Interface variants of a minibinder against CbpM

The target was the chaperone modulatory protein CbpM from Pseudomonadota.

Target sequence: MITFESLHIAGLDEAELRTWIEASWVHTRGTKGAWQFDEVDVARIKLIHTLRHDLDIGEPAMPVVLSLLDQLYELRRNAARLNDALATLPPAARKAILERLEE

Starting binder sequence: SRAMRRKIRAAIGNRAGPATTAVIIEAALGYIDKLLRSQREQGVSLREIIGDLERLYRFFVREHGPDSIDALFVLAIIVQLRERLRQENS

All structures and binding outcomes here were predicted, with no experimental measurements behind them.

(1) The starting binder, the first reference, received the swaps A28S and D70W. Ala28 in helix 2 had grazed target Leu68 and Gln71, while Asp70 in helix 4 had contacted target Leu72 and formed a salt bridge with target Arg76. Predicted affinity was far lower, and the variant could not be placed reliably on the target. Losing the bridge or crowding either site may have contributed.

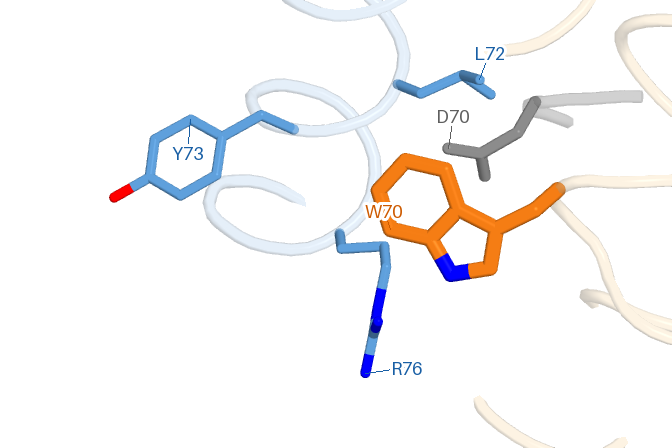
D70W with target Leu72, Tyr73 and Arg76, showing the old side chain in gray, the new one in orange and target residues in blue. In every panel, a dashed line is a polar contact in that particular model; a bond that most other predictions lack is treated as absent in the text.

(2) R15V replaced a loop arginine that had rested against target Leu98. Predicted affinity was essentially unchanged. Val15 made no lasting contact with the target, suggesting that the arginine's contact had contributed little.

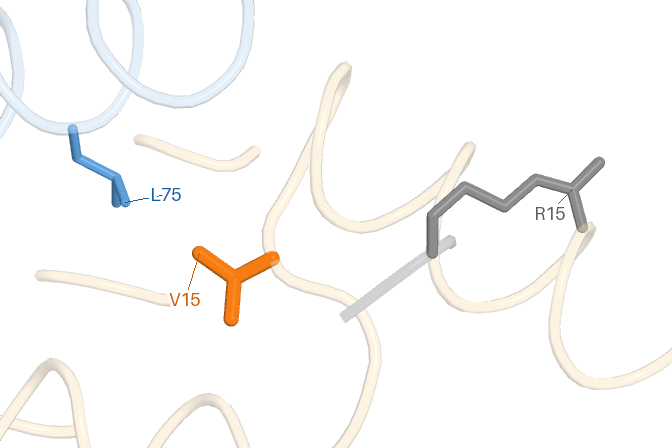
R15V with target Leu75, the old binder superimposed on the new pose.

(3) A27T altered a helix 2 alanine in marginal contact with target Gln71. The variant had higher predicted affinity and became the reference. Thr27 added a hydroxyl and a methyl group but met that glutamine just as lightly, so the contacts did not explain the gain.

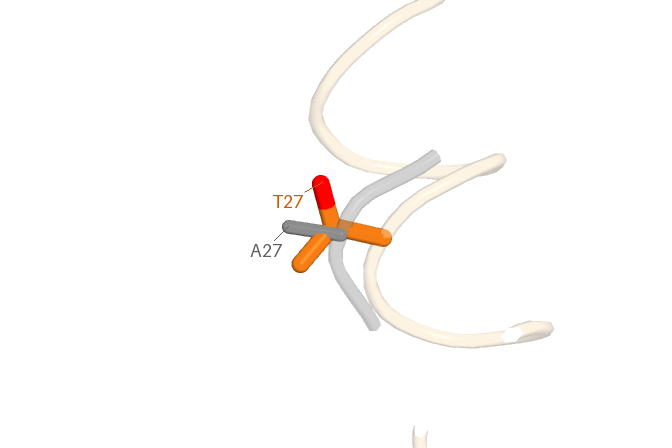
A27T, with no target residue near enough to be drawn.

(4) N14D changed a loop asparagine that had lightly brushed target Glu102. Predicted affinity stayed level. Asp14 put a negative charge near that glutamate, but water or loop movement may have softened the repulsion.

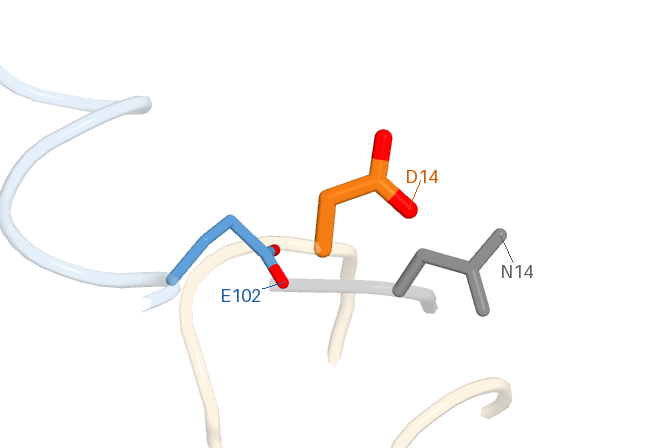
N14D with target Glu102.

(5) F73Y added a hydroxyl to a helix 4 ring that had lain against target Leu68 and Leu72. No clear change in predicted affinity followed. Tyr73 kept those contacts and hydrogen-bonded to the backbone of target Leu68, which perhaps only repaid the cost of stripping water from the hydroxyl.

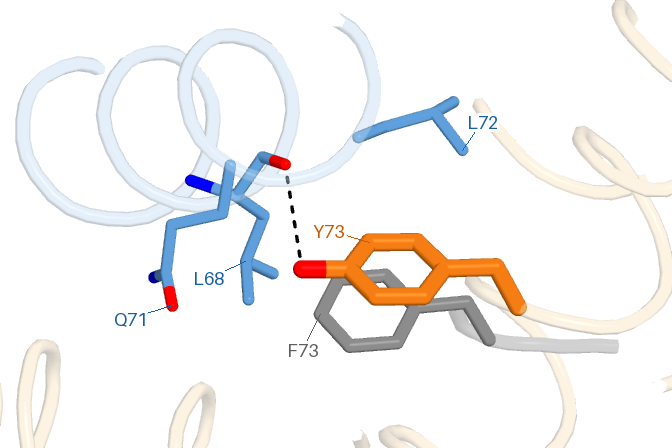
F73Y with target Leu68, Gln71 and Leu72.

(6) L35E was combined with F73W. Leu35 in helix 2 had touched target Pro63 and Val64, and Phe73 had touched target Leu68 and Leu72. Predicted affinity was lower. Both new residues kept these partners, and Trp73 added a hydrogen bond to the target Leu68 backbone. Placing a carboxylate against nonpolar side chains was a plausible cost, although an effect of the larger ring could not be excluded.

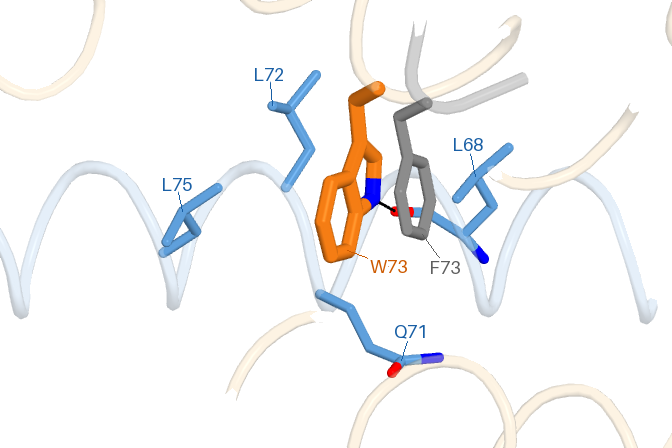
F73W with target Leu68, Gln71, Leu72 and Leu75.

(7) R15M removed the loop arginine, which in this reference had contacted target Leu98 and hydrogen-bonded to target Asn83. The variant roughly matched the reference in predicted affinity. The binder settled differently, with Met15 against target Leu86, so a new nonpolar contact may have replaced interactions of modest value.

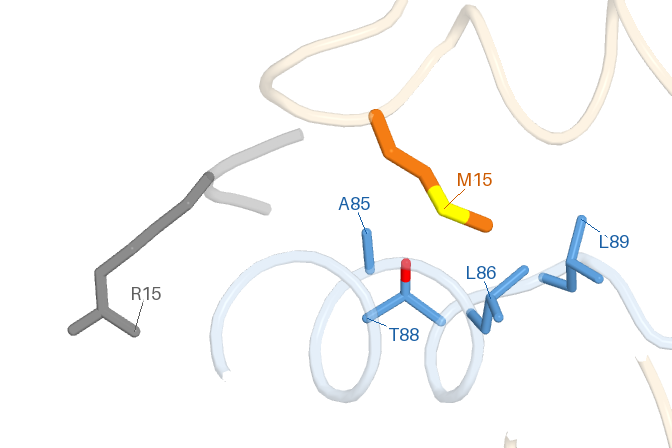
R15M with target Ala85, Leu86, Thr88 and Leu89, the old binder superimposed on the new pose.

(8) T27N exchanged the threonine at the fringe of target Gln71. Predicted affinity came out lower, and Thr27 was retained. Asn27 made the same faint contact, leaving the difference unexplained, though the site may have suited threonine's partly nonpolar side chain better than an amide.

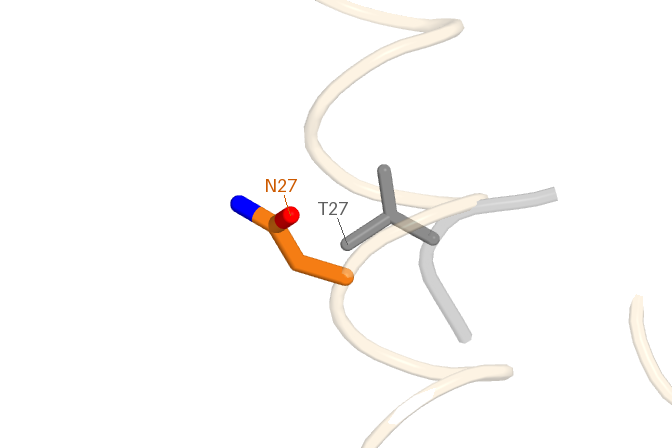
T27N, with no target residue within drawing range.

(9) N14E was paired with F73Y. Asn14 had skimmed target Glu102, and Phe73 had sat against target Leu68 and Leu72. Predicted affinity hardly moved. Glu14 found no stable partner, while Tyr73 kept the ring's contacts and again bonded to the target Leu68 backbone. Binder Arg15 let go of target Asn83 and Leu98, further suggesting that this loop mattered little.

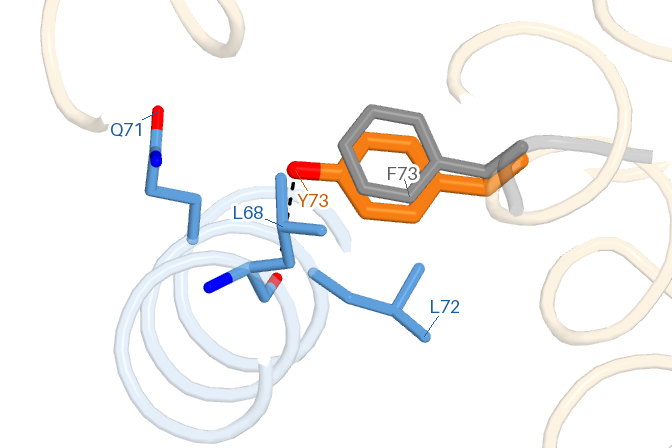
F73Y with target Leu68, Gln71 and Leu72.

(10) F73V substituted a short, branched side chain for the ring that had spanned target Leu68 and Leu72. Predicted affinity was much lower. Val73 reached only target Leu72, and the binder moved. Its Pro18 met target Leu98 and Glu102 and its Thr20 met target Ala79, while its Arg15 left target Asn83 and Leu98 and its Ile32 left target Val64. Poorer packing in this background, or valine's weak preference for helices, may have been responsible.

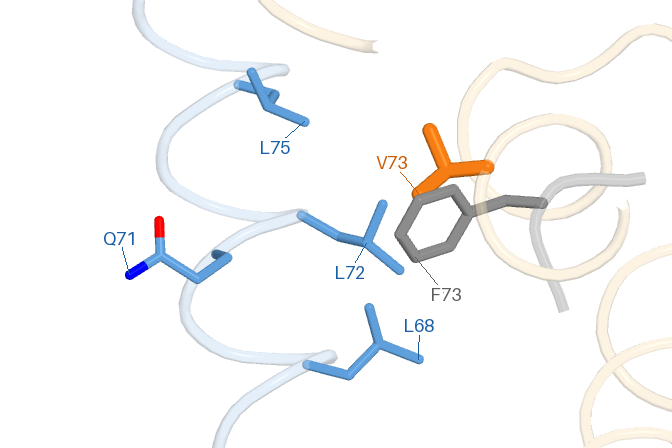
F73V with target Leu68, Gln71, Leu72 and Leu75.

(11) A28Q lengthened the alanine that had only just reached target Leu68 and Gln71. The result was far lower predicted affinity. Gln28 pressed against target Gln71 and the binder was repositioned, separating its Leu35 from target Pro63 and its Arg15 from target Asn83 and Leu98. The site probably favored a small nonpolar residue, a reading also compatible with variant 1.

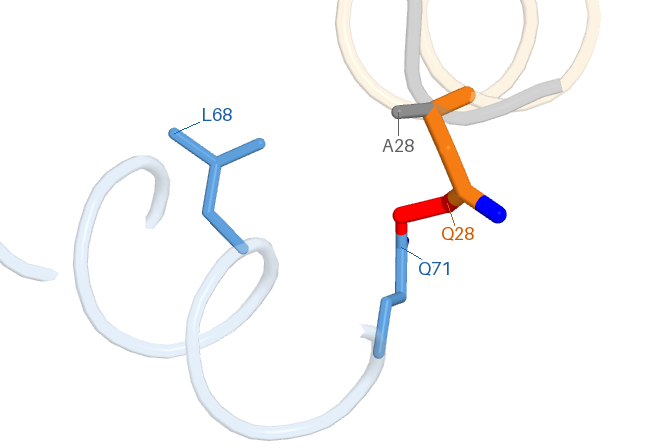
A28Q with target Leu68 and Gln71.

(12) I32Y and V44M were introduced together. Ile32 in helix 2 had contacted target Val64 and Leu68, and loop residue Val44 had contacted target Pro60. Predicted affinity was higher, making this variant the reference. Tyr32 had no persistent target contact, whereas Met44 covered target Pro60 and Ala61. In an altered pose, binder Arg9, Pro18 and Ala19 gained packing against target Glu102, Leu98 and Leu82, respectively. Binder Arg15 lost target Asn83 and Leu98, and binder Leu35 lost target Pro63. Methionine's reach or the new seating may have helped, but neither swap was tested alone.

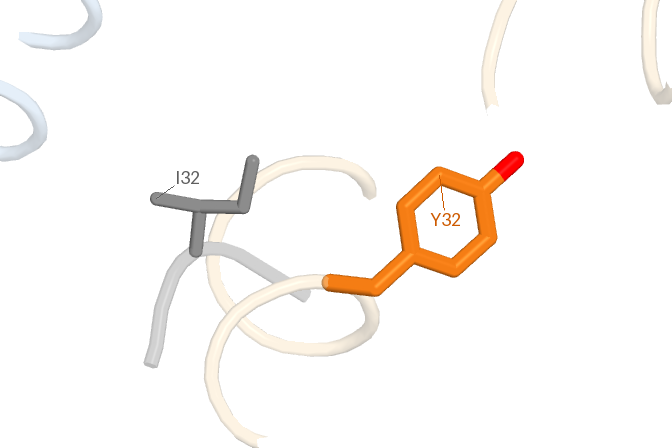
I32Y, the old binder superimposed on the new pose, with no target residue near enough to be drawn.

(13) V23L and S38E both changed helix 2, where Val23 had rested on target Leu75, Asn78 and Ala79 and Ser38 had grazed target Val64. Predicted affinity remained similar. Leu23 traded target Leu75 for Leu82, Glu38 hydrogen-bonded to target Ser67, and binder Pro18 reached target Glu102. These gains were possibly offset as binder Ile24, Tyr31 and Asp52 lost packing against target Leu75, Ser67 and Ala61, respectively.

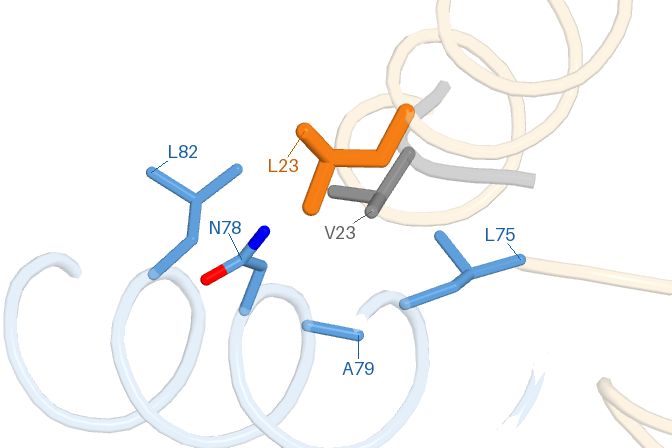
V23L with target Leu75, Asn78, Ala79 and Leu82.

(14) Y31H was combined with Q87E. Tyr31 in helix 2 had lain against target Ser67, Leu68 and Gln71, hydrogen-bonding to that serine and to the target backbone at Val64 and Leu68. Gln87 in helix 4 had no regular partner. Predicted affinity was about the same. His31 kept all but the backbone bonds, Glu87 remained unengaged, and binder Leu35 gained contact with target Leu68. Ring packing may therefore have mattered more than the backbone bonds.

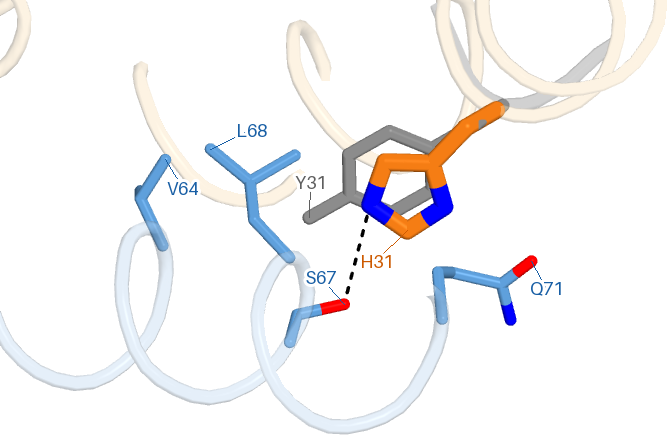
Y31H with target Val64, Ser67, Leu68 and Gln71.

(15) S38E alone replaced the serine bordering target Val64. It left predicted affinity effectively unchanged. Glu38 only brushed target Pro63, Val64 and Ser67, consistent with a rim position where a charge could stay in water.

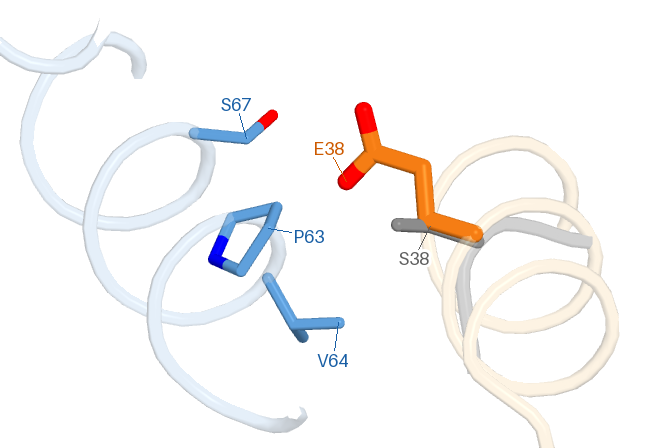
S38E with target Pro63, Val64 and Ser67.

(16) I49L changed a helix 3 isoleucine that had abutted target Val64. Predicted affinity held steady. Leu49 made the same contact, presumably because either nonpolar isomer fitted the space.

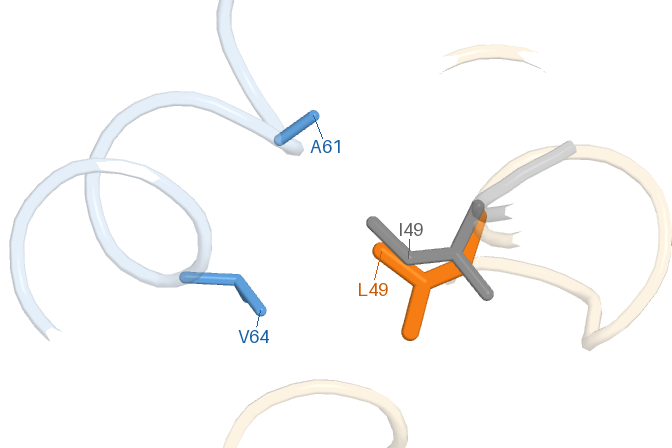
I49L with target Ala61 and Val64.

(17) M44L accompanied F73A. Met44 had touched target Pro60 and Ala61, and Phe73 had by now spread across target Leu68, Gln71, Leu72 and Leu75. Predicted affinity was comparable to that of the reference. Leu44 kept methionine's partners, but Ala73 only grazed target Leu72 and Leu75. Binder Leu53 and Ile77 parted from target Leu68, while binder Thr27 closed against target Gln71. The contacts did not explain the contrast with F73V; alanine's greater helix preference, the changed reference or M44L might have compensated.

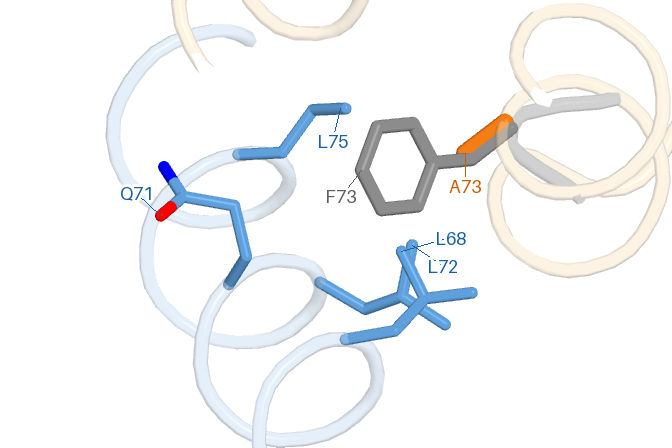
F73A with target Leu68, Gln71, Leu72 and Leu75.

(18) V23L alone enlarged the valine lying against target Leu75, Asn78 and Ala79. There was no appreciable difference in predicted affinity. Leu23 retained those partners, while binder Pro18 gained target Glu102 and binder Ile24 lost target Leu75, apparently an even exchange.

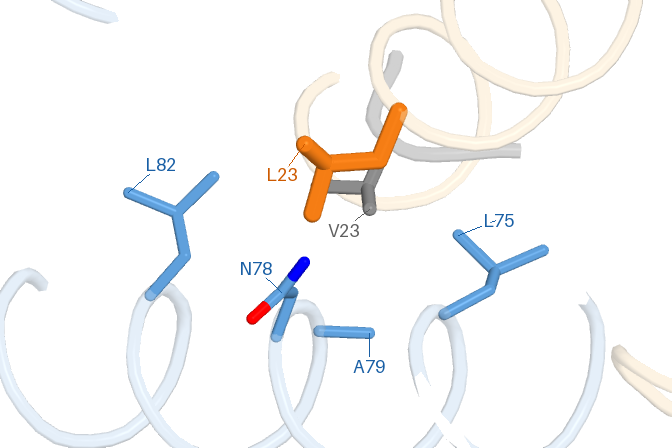
V23L with target Leu75, Asn78, Ala79 and Leu82.

The best design was variant 12, carrying A27T, I32Y and V44M. Its interface was modelled with confidence, and its predicted affinity was far higher than that of the starting binder.

Final binder sequence: SRAMRRKIRAAIGNRAGPATTAVIIETALGYYDKLLRSQREQGMSLREIIGDLERLYRFFVREHGPDSIDALFVLAIIVQLRERLRQENS

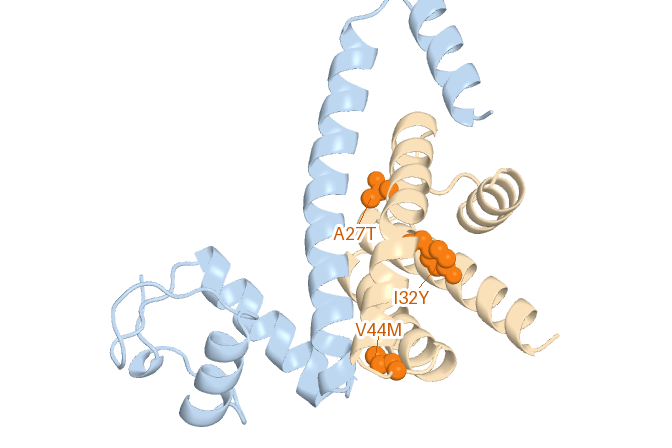
The final complex, with the target pale blue, the binder pale orange and side chains that differ from the start as orange spheres.

Overall, the predictions favored a binder that covered the target's largely nonpolar helical face from Pro60 to Leu82. In the best design, binder Met44 and Ile49 covered target Pro60, Ala61 and Val64. Binder Tyr31, Leu53, Phe60, Phe73 and Ile77 gathered around target Leu68 and Leu72, and binder Val23, Ile24, Thr27 and Ile69 met target Leu75. Binder Asp70 paired with target Arg76.

On the binder, the predictions favored threonine at 27, alanine at 28, and Tyr32 together with Met44. Keeping a nonpolar residue at 35 and an acid at 70 also appeared preferable, on the evidence of double swaps only. Position 73 accepted phenylalanine or tyrosine, and alanine alongside M44L. Similar side chains sufficed at 23, 31 and 49, while swaps at 14, 15 and 38 offered no gain, and extra hydrogen bonds did not reliably raise predicted affinity. The predictions disfavored Asn27, Gln28 and Val73, as well as A28S with D70W and L35E with F73W.